Biochemist: The target is a beta-lactamase from Erysipelotrichales, possibly one domain of it: MNKKEVKALEMKTKENDLEAIKTLAQAYFNGDGVKKSKGKAIELYTQGAELGDGECAYILGDYYERGLIVRQDYNKSRHFYMIAAKAHHPKATYKMGYYLEYGYGIYKDEKEAQKYYEEAKKLGYHA

The starting binder is this nanobody: QVQLVESGGGLVQAGDSLRLSCAASGRTYDLVAMAWFRQAPGKEREFVAAIRQISGTTYYADSVRGRFTISKDNAKNTVNLRMNSLKSEDTAIYYCAAKEPGGIVKKFRPENLDYWGQGTQVTVSS

A model of the two together, with the target as the first chain:
């Protein structure tokens, strides 16, 4: 990716273009046409998640769950998985069930956990 | 869904300070922003301050910048508005509002907010 392409993506991200946000976030994560920056990648994925994008939210939920390029934080992981689950992301919906069952970043609620597990199955996810 | 309950309003004198609190309950786990709006008699509801829930970034109307401070308390699931150097023009009903994912979190127009509290009256006498 060249300097012109990066600049065009940056302008589009200021307009909340989700494809530009995801493309530029990946570019910062990999150092493609930009200096590698975990901070900028996280910022862009956060923007996408706040806009309701399930892919961005799932990625951040996974990063905070595993401590990948960020310090592990179950509260932030749960927050992002909930956003992704609302966007009908199958695996994030399952993860919310798991978090509710065991109390990760959220008060335990086995009844609500079962609702998420059932919804994840309807979305096509089988653990 | 989400319930928002404001508290801390009252009658104060010009120059006084006051602290408003907004308690959020229900399905609050995916809220991306919380905000304060106010409505003076005969005027439209106007933006006062907002805070992004994940980053903590704050936003203020020009009329309150430097006098008001918005903050959040994650342990109590509350958002607070500290109002210093109050003026008679700050007299209004103050509303807490919250936003779900979707749309622009930094453009705080009333139609962009998803949940509203009942409001709390702040009256500043001279």
């Amino acid at each position: 990716m060249n300097k012109k392409e990066v600049k065009a993506l940056e302008m589009k991200t200021k307009e909340n273009d989700l494809e530009a946000i995801k493309t530029l976030a990946q570019a910062y994560f990999n150092g493609d046409g930009v200096k590698k920056s975990k901070g900028k990648a996280i910022e862009l994925y956060t923007q996408g998640a706040e806009l309701g994008d399930g892919e961005c939210a799932y990625i951040l939920g996974d990063y905070y769950e595993r401590g990948l390029i960020v310090r592990q934080d179950y509260n932030k992981s749960r927050h992002f998985y909930m956003i992704a689950a609302k966007a009908h992301h199958p695996k994030a919906t399952y993860k919310m069930g798991y978090y509710l069952e065991y109390g990760y970043g959220i008060y335990k609620d086995e009844k609500e956990a079962q609702k998420y597990y059932e919804e994840a199955k309807k979305l096509g996810y089988h653990a | 869904q989400v319930q928002l309950v404001e508290s801390g309003g009252g009658l104060v004198q010009a120059g006084d300070s006051l602290r408003l609190s907004c308690a959020a309950s229900g399905r609050t786990y995916d809220l991306v922003a919380m905000a304060w709006f106010r409505q003076a008699p005969g005027k439209e509801r106007e933006f006062v301050a907002a805070i992004r829930q994940i980053s903590g970034t704050t936003y203020y109307a020009d009329s309150v910048r430097g006098r008001f401070t918005i903050s959040k308390d994650n342990a109590k699931n509350t958002v607070n508005l500290r109002m210093n150097s109050l003026k008679s023009e700050d007299t209004a009903i103050y509303y807490c509002a919250a936003k779900e994912p979707g749309g622009i979190v930094k453009k705080f127009r009333p139609e962009n907010l998803d949940y509203w509290g009942q409001g709390t009256q702040v009256t500043v006498s001279s």

Structural biologist: All the structures and binding effects we discuss are computed predictions, not measurements.

Biochemist: Numbering sequentially along each chain, the first trial is I54N in the binder's CDR2. Does it attach better?

Structural biologist: No, it is predicted to attach less well. A polar amide replaces a hydrophobic side chain, but neither version has a reliable placement on the target, so contacts cannot explain the loss. The starting design remains our baseline.

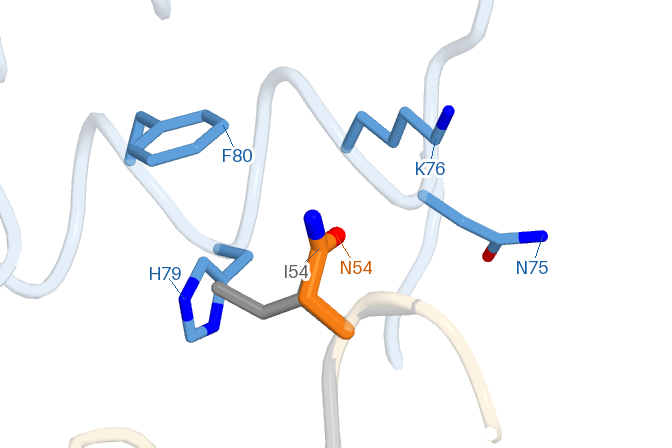
I54N near target K76, H79 and F80, with the old binder laid onto the new pose, the old side chain gray, the new one orange and target residues blue. In every panel, a dashed line is a polar contact in that particular model; some don't hold up in repeat predictions, and the text doesn't count them.

Biochemist: Does binding survive P101N, in CDR3, intact?

Structural biologist: No, predicted binding weakens. Losing proline's ring may loosen the loop, though neither design docks clearly enough to tell. Proline stays.

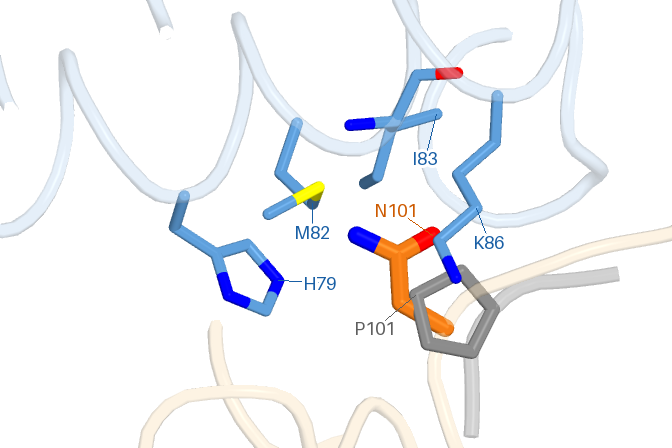
P101N near target H79, M82, I83 and K86, with the old binder laid onto the new pose.

Biochemist: I'm worried R52N in CDR2 might wreck binding. Should I be?

Structural biologist: Yes, binding is predicted to worsen, so we keep arginine. A long, positive side chain becomes short and neutral, but both poses are too uncertain to show why that matters.

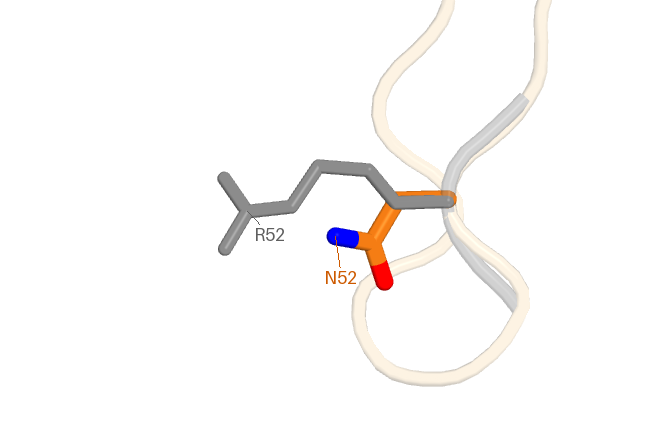
R52N, with the old binder laid onto the new pose.

Biochemist: Does the binder attach better after Y29L in CDR1?

Structural biologist: Yes, far better in the prediction, and this becomes the baseline. The previously unsettled binder now takes a definite position, with L29 just grazing target R78 and H79. Such light contact hardly explains the gain; perhaps removing the bulky tyrosine lets the loops settle against the target.

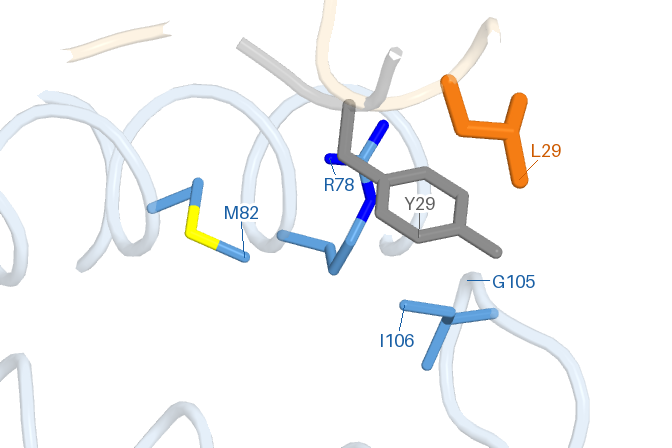
Y29L with target R78, M82, G105 and I106.

Biochemist: Does binding hold up after V105T in CDR3?

Structural biologist: No, modelled binding weakens sharply, and valine stays. Binder V105 makes a backbone-to-backbone hydrogen bond with target L51, whereas the threonine variant has no dependable pose. Threonine is similar in shape and has the same backbone, so I suspect its hydroxyl is poorly suited to lying near that leucine.

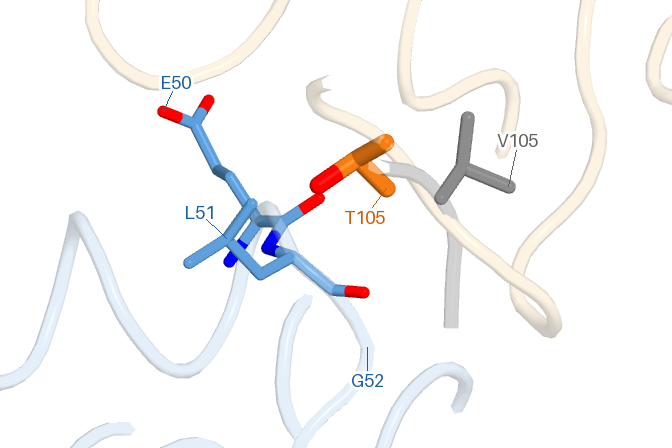
V105T near target E50, L51 and G52, with the variant laid onto the earlier pose.

Biochemist: Should I worry about R52F?

Structural biologist: No, it is predicted to enhance binding, and it joins the baseline. Arginine lies against target E50 and hydrogen-bonds to its backbone; phenylalanine keeps only the packing. Elsewhere, binder V32 gains contact with E50, and the backbone of binder K106 hydrogen-bonds to target N16. The ring may seat the loops better, even though a positive charge looks the natural partner for glutamate.

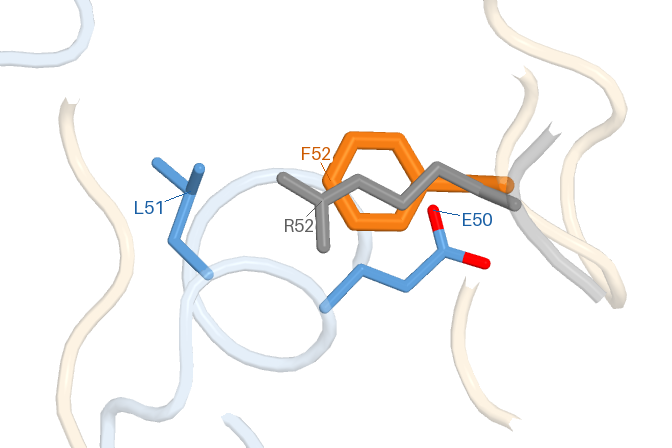
R52F with target E50 and L51.

Biochemist: Does F52I make it attach more tightly?

Structural biologist: No, it is expected to attach far less well, so phenylalanine stays. The ring rests on target E50, while with isoleucine the binder loses its defined placement. Hydrophobicity alone seems insufficient: a flat ring may cover glutamate's methylene groups in a way a shorter, branched side chain cannot.

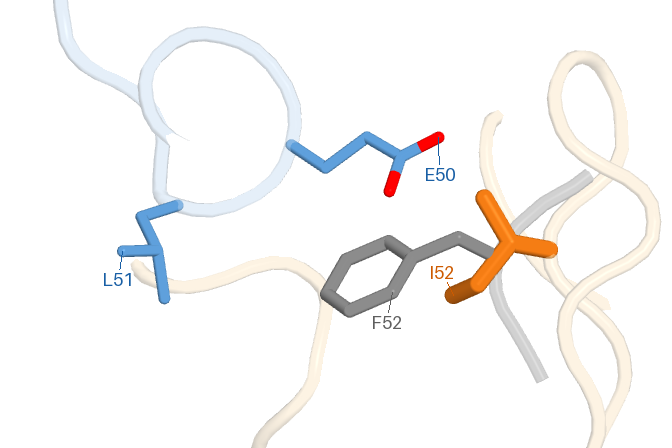
F52I with target E50 and L51.

Biochemist: Does binding survive L29N and K106R together?

Structural biologist: Yes, it is predicted to be about the same. In CDR1, leucine's light touch on target R78 and H79 gives way to a backbone hydrogen bond with R78. In CDR3, position 106 loses its backbone bond to target N16, and arginine only brushes N16, D17 and L51. The effects may cancel, or both may be small. Neither change is kept.

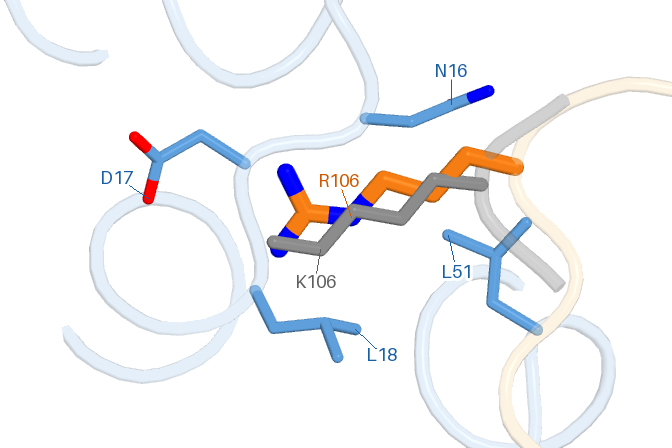
K106R with target N16, D17, L18 and L51.

Biochemist: Is attachment better with I54Q plus G102F?

Structural biologist: No, it is computed to be much worse, and both are dropped. Binder I54 nestles against target K76, H79 and F80, its backbone bonded to E50, while binder G102 skims target K86. The variant has no trustworthy pose. Glutamine may be too polar for that patch, or phenylalanine may crowd CDR3; this trial cannot separate them.

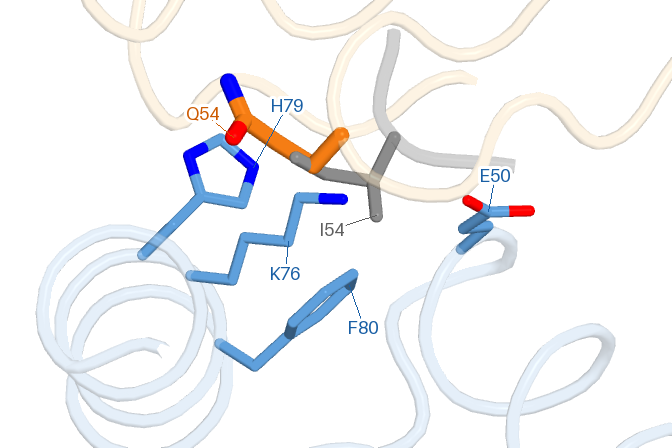
I54Q with target E50, K76, H79 and F80.

Biochemist: Does binding come through P101W intact?

Structural biologist: No, predicted binding falls steeply, so proline stays. It fits against target M82, I83 and K86, whereas tryptophan lies on E50 and I83. Binder V105 gains packing on target L51, but binder V32 loses I83, and binder K106 loses its bond to target N16. The large indole probably disturbs the fit of neighbouring residues.

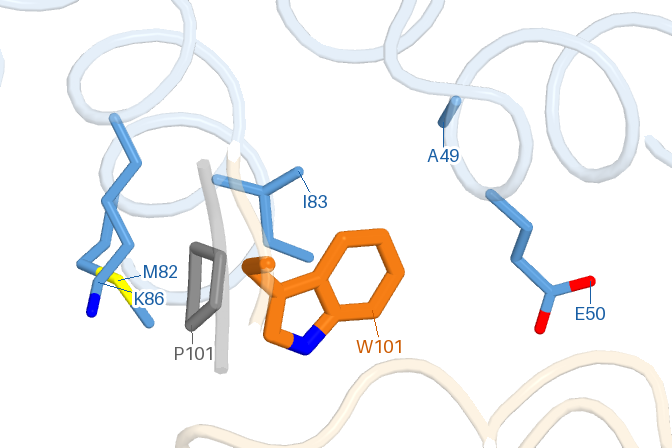
P101W with target E50, M82, I83 and K86.

Biochemist: I'm worried about combining P101Y and G102Q. Should I be?

Structural biologist: Yes, binding is predicted to worsen greatly. Tyrosine keeps proline's partners and adds packing and a hydrogen bond with target H79, while glutamine, like glycine, hardly reaches target K86. But the binder shifts. Its L29 meets target Y107 and its T57 bonds to target E50, while its D30 loses a salt bridge to target R78, its V32 loses packing on E50, and its I54 loses the backbone bond to E50. The new contacts apparently don't repay those losses, and neither change is kept.

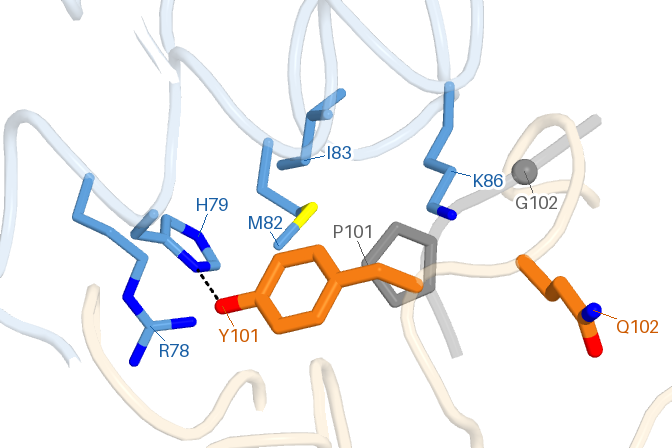
P101Y and G102Q with target R78, H79, M82, I83 and K86.

Biochemist: Does the binder attach better with F52Y and I54V?

Structural biologist: Yes, it is predicted to attach better, and both enter the baseline. Tyrosine rests on target E50 as phenylalanine does. Valine, one carbon smaller than isoleucine, still fits against target K76, H79 and F80, though without the backbone bond to E50. Both preserve the side chain's general character, but the contacts don't explain the gain, and neither change can take sole credit.

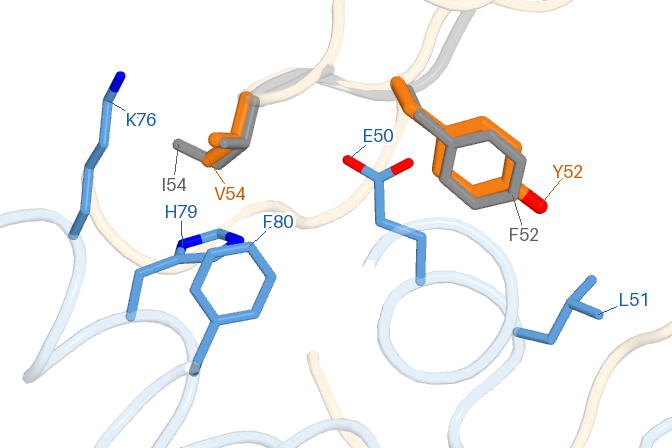
F52Y and I54V with target E50, L51, K76, H79 and F80.

Biochemist: Does binding withstand V54H?

Structural biologist: No, it weakens greatly in the model, so valine stays. Histidine retains packing with target K76 and F80 but loses H79. A polar, flat ring seems to fit this patch of aromatic rings and lysine methylenes less well than a compact aliphatic group.

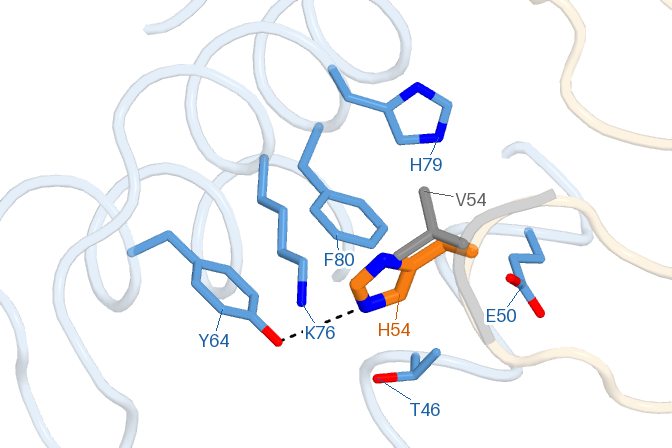
V54H with target K76, H79, F80 and nearby residues.

Biochemist: Is Y59F, in CDR2, cause for concern?

Structural biologist: No, it seems to leave predicted binding alone. Tyrosine only grazes target N16, and phenylalanine makes no consistent contact, so the hydroxyl probably contributes little. The baseline keeps tyrosine.

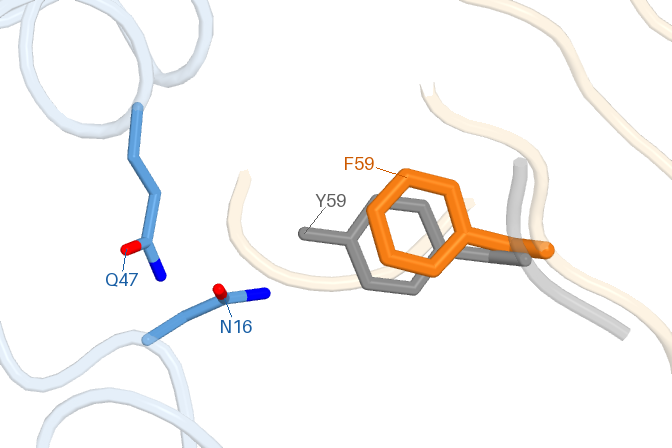
Y59F with target N16 and Q47.

Biochemist: Does V54P improve attachment?

Structural biologist: No, predicted attachment is far poorer, and valine stays. Proline still meets target K76, H79 and F80, and binder Q53 even gains a backbone hydrogen bond to H79, so the contacts don't account for it. Proline's restricted backbone may strain CDR2.

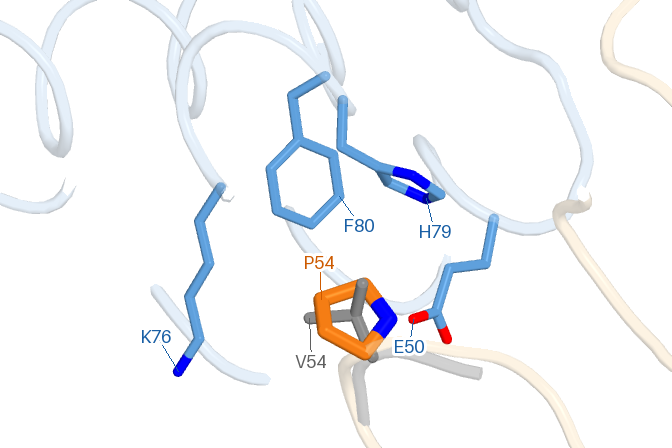
V54P with target E50, K76, H79 and F80.

Biochemist: Is binding intact after P101V?

Structural biologist: No, it is expected to weaken, so we keep proline. Valine covers the same target residues, M82, I83 and K86, but binder V32 loses its packing on I83. Proline may supply a loop shape as well as a nonpolar surface, which would fit all the replacements here faring worse.

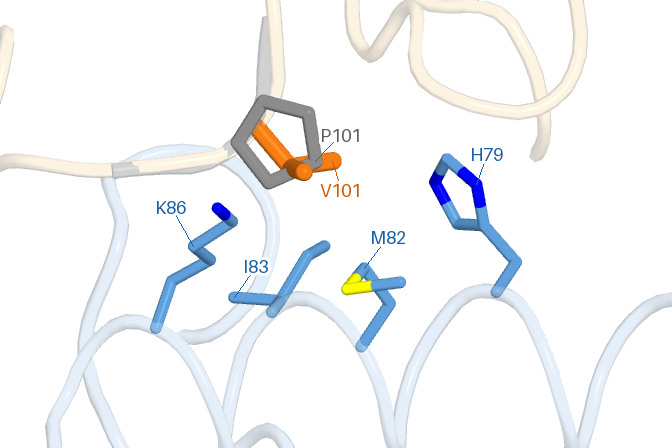
P101V with target H79, M82, I83 and K86.

Biochemist: Should I fear that V54Y harms binding?

Structural biologist: Yes, binding is predicted to worsen, though less than with histidine or proline. Tyrosine keeps valine's contacts with target K76, H79 and F80, reaches T46 and hydrogen-bonds to Y64. Accommodating the ring and burying its hydroxyl may cost more than those additions return. Valine stays.

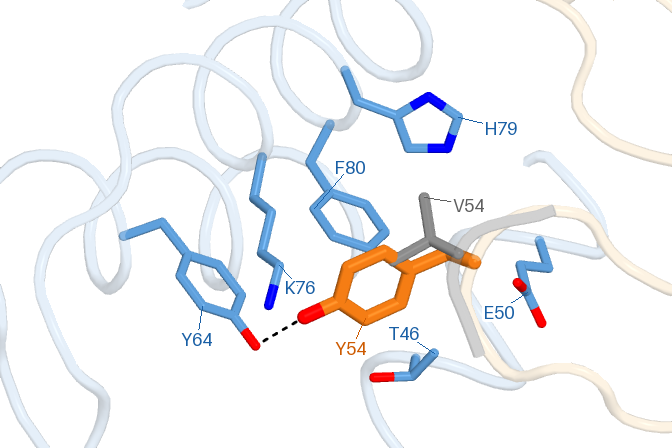
V54Y with target T46, Y64, K76, H79 and F80.

Biochemist: Does the binder attach better after G103V in CDR3?

Structural biologist: No, it is modelled to attach less well, and glycine stays. Glycine lightly touches target L51 and G52; valine brushes only L51, and binder P101 loses its packing on target M82. The loop may need glycine's flexibility to position its neighbours.

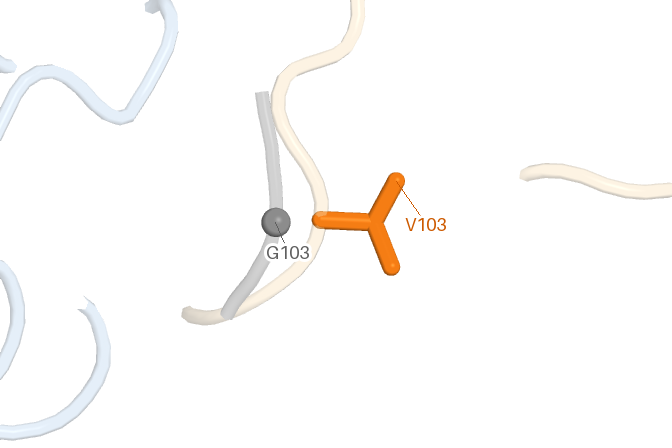
Close-up of G103V in the binder.

Biochemist: Which design comes out best overall?

Structural biologist: The one carrying Y29L, R52Y and I54V relative to the start. It is predicted to bind far better, with a confidently modelled interface. Its sequence is: QVQLVESGGGLVQAGDSLRLSCAASGRTLDLVAMAWFRQAPGKEREFVAAIYQVSGTTYYADSVRGRFTISKDNAKNTVNLRMNSLKSEDTAIYYCAAKEPGGIVKKFRPENLDYWGQGTQVTVSS

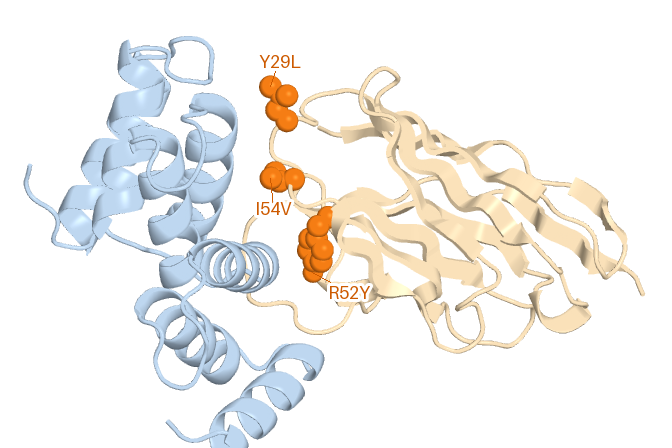
The final complex, with the target pale blue, the binder pale orange and side chains that differ from the start as orange spheres.

Biochemist: So what does this target want from a binder?

Structural biologist: The predictions favor compact, nonpolar side chains on its helices: valine or isoleucine at binder position 54 against target K76, H79 and F80, and proline at 101 against target M82, I83 and K86. They favor an aromatic ring at binder position 52 over target E50, and leucine over tyrosine at 29.

Around these, binder V32 lies against target E50 and I83, and binder I104 against target L18 and G52. Polar links join binder D30 to target R78 and binder S55 to target E50, though no trial changes these four binder residues. The backbones of binder V105 and K106 bond to target L51 and N16, respectively.

The predictions argue against polar or bulky residues or proline at 54, asparagine or isoleucine at 52, replacing P101, valine at 103 and threonine at 105. They favor preserving the fit of all three loops over adding contacts at a single position.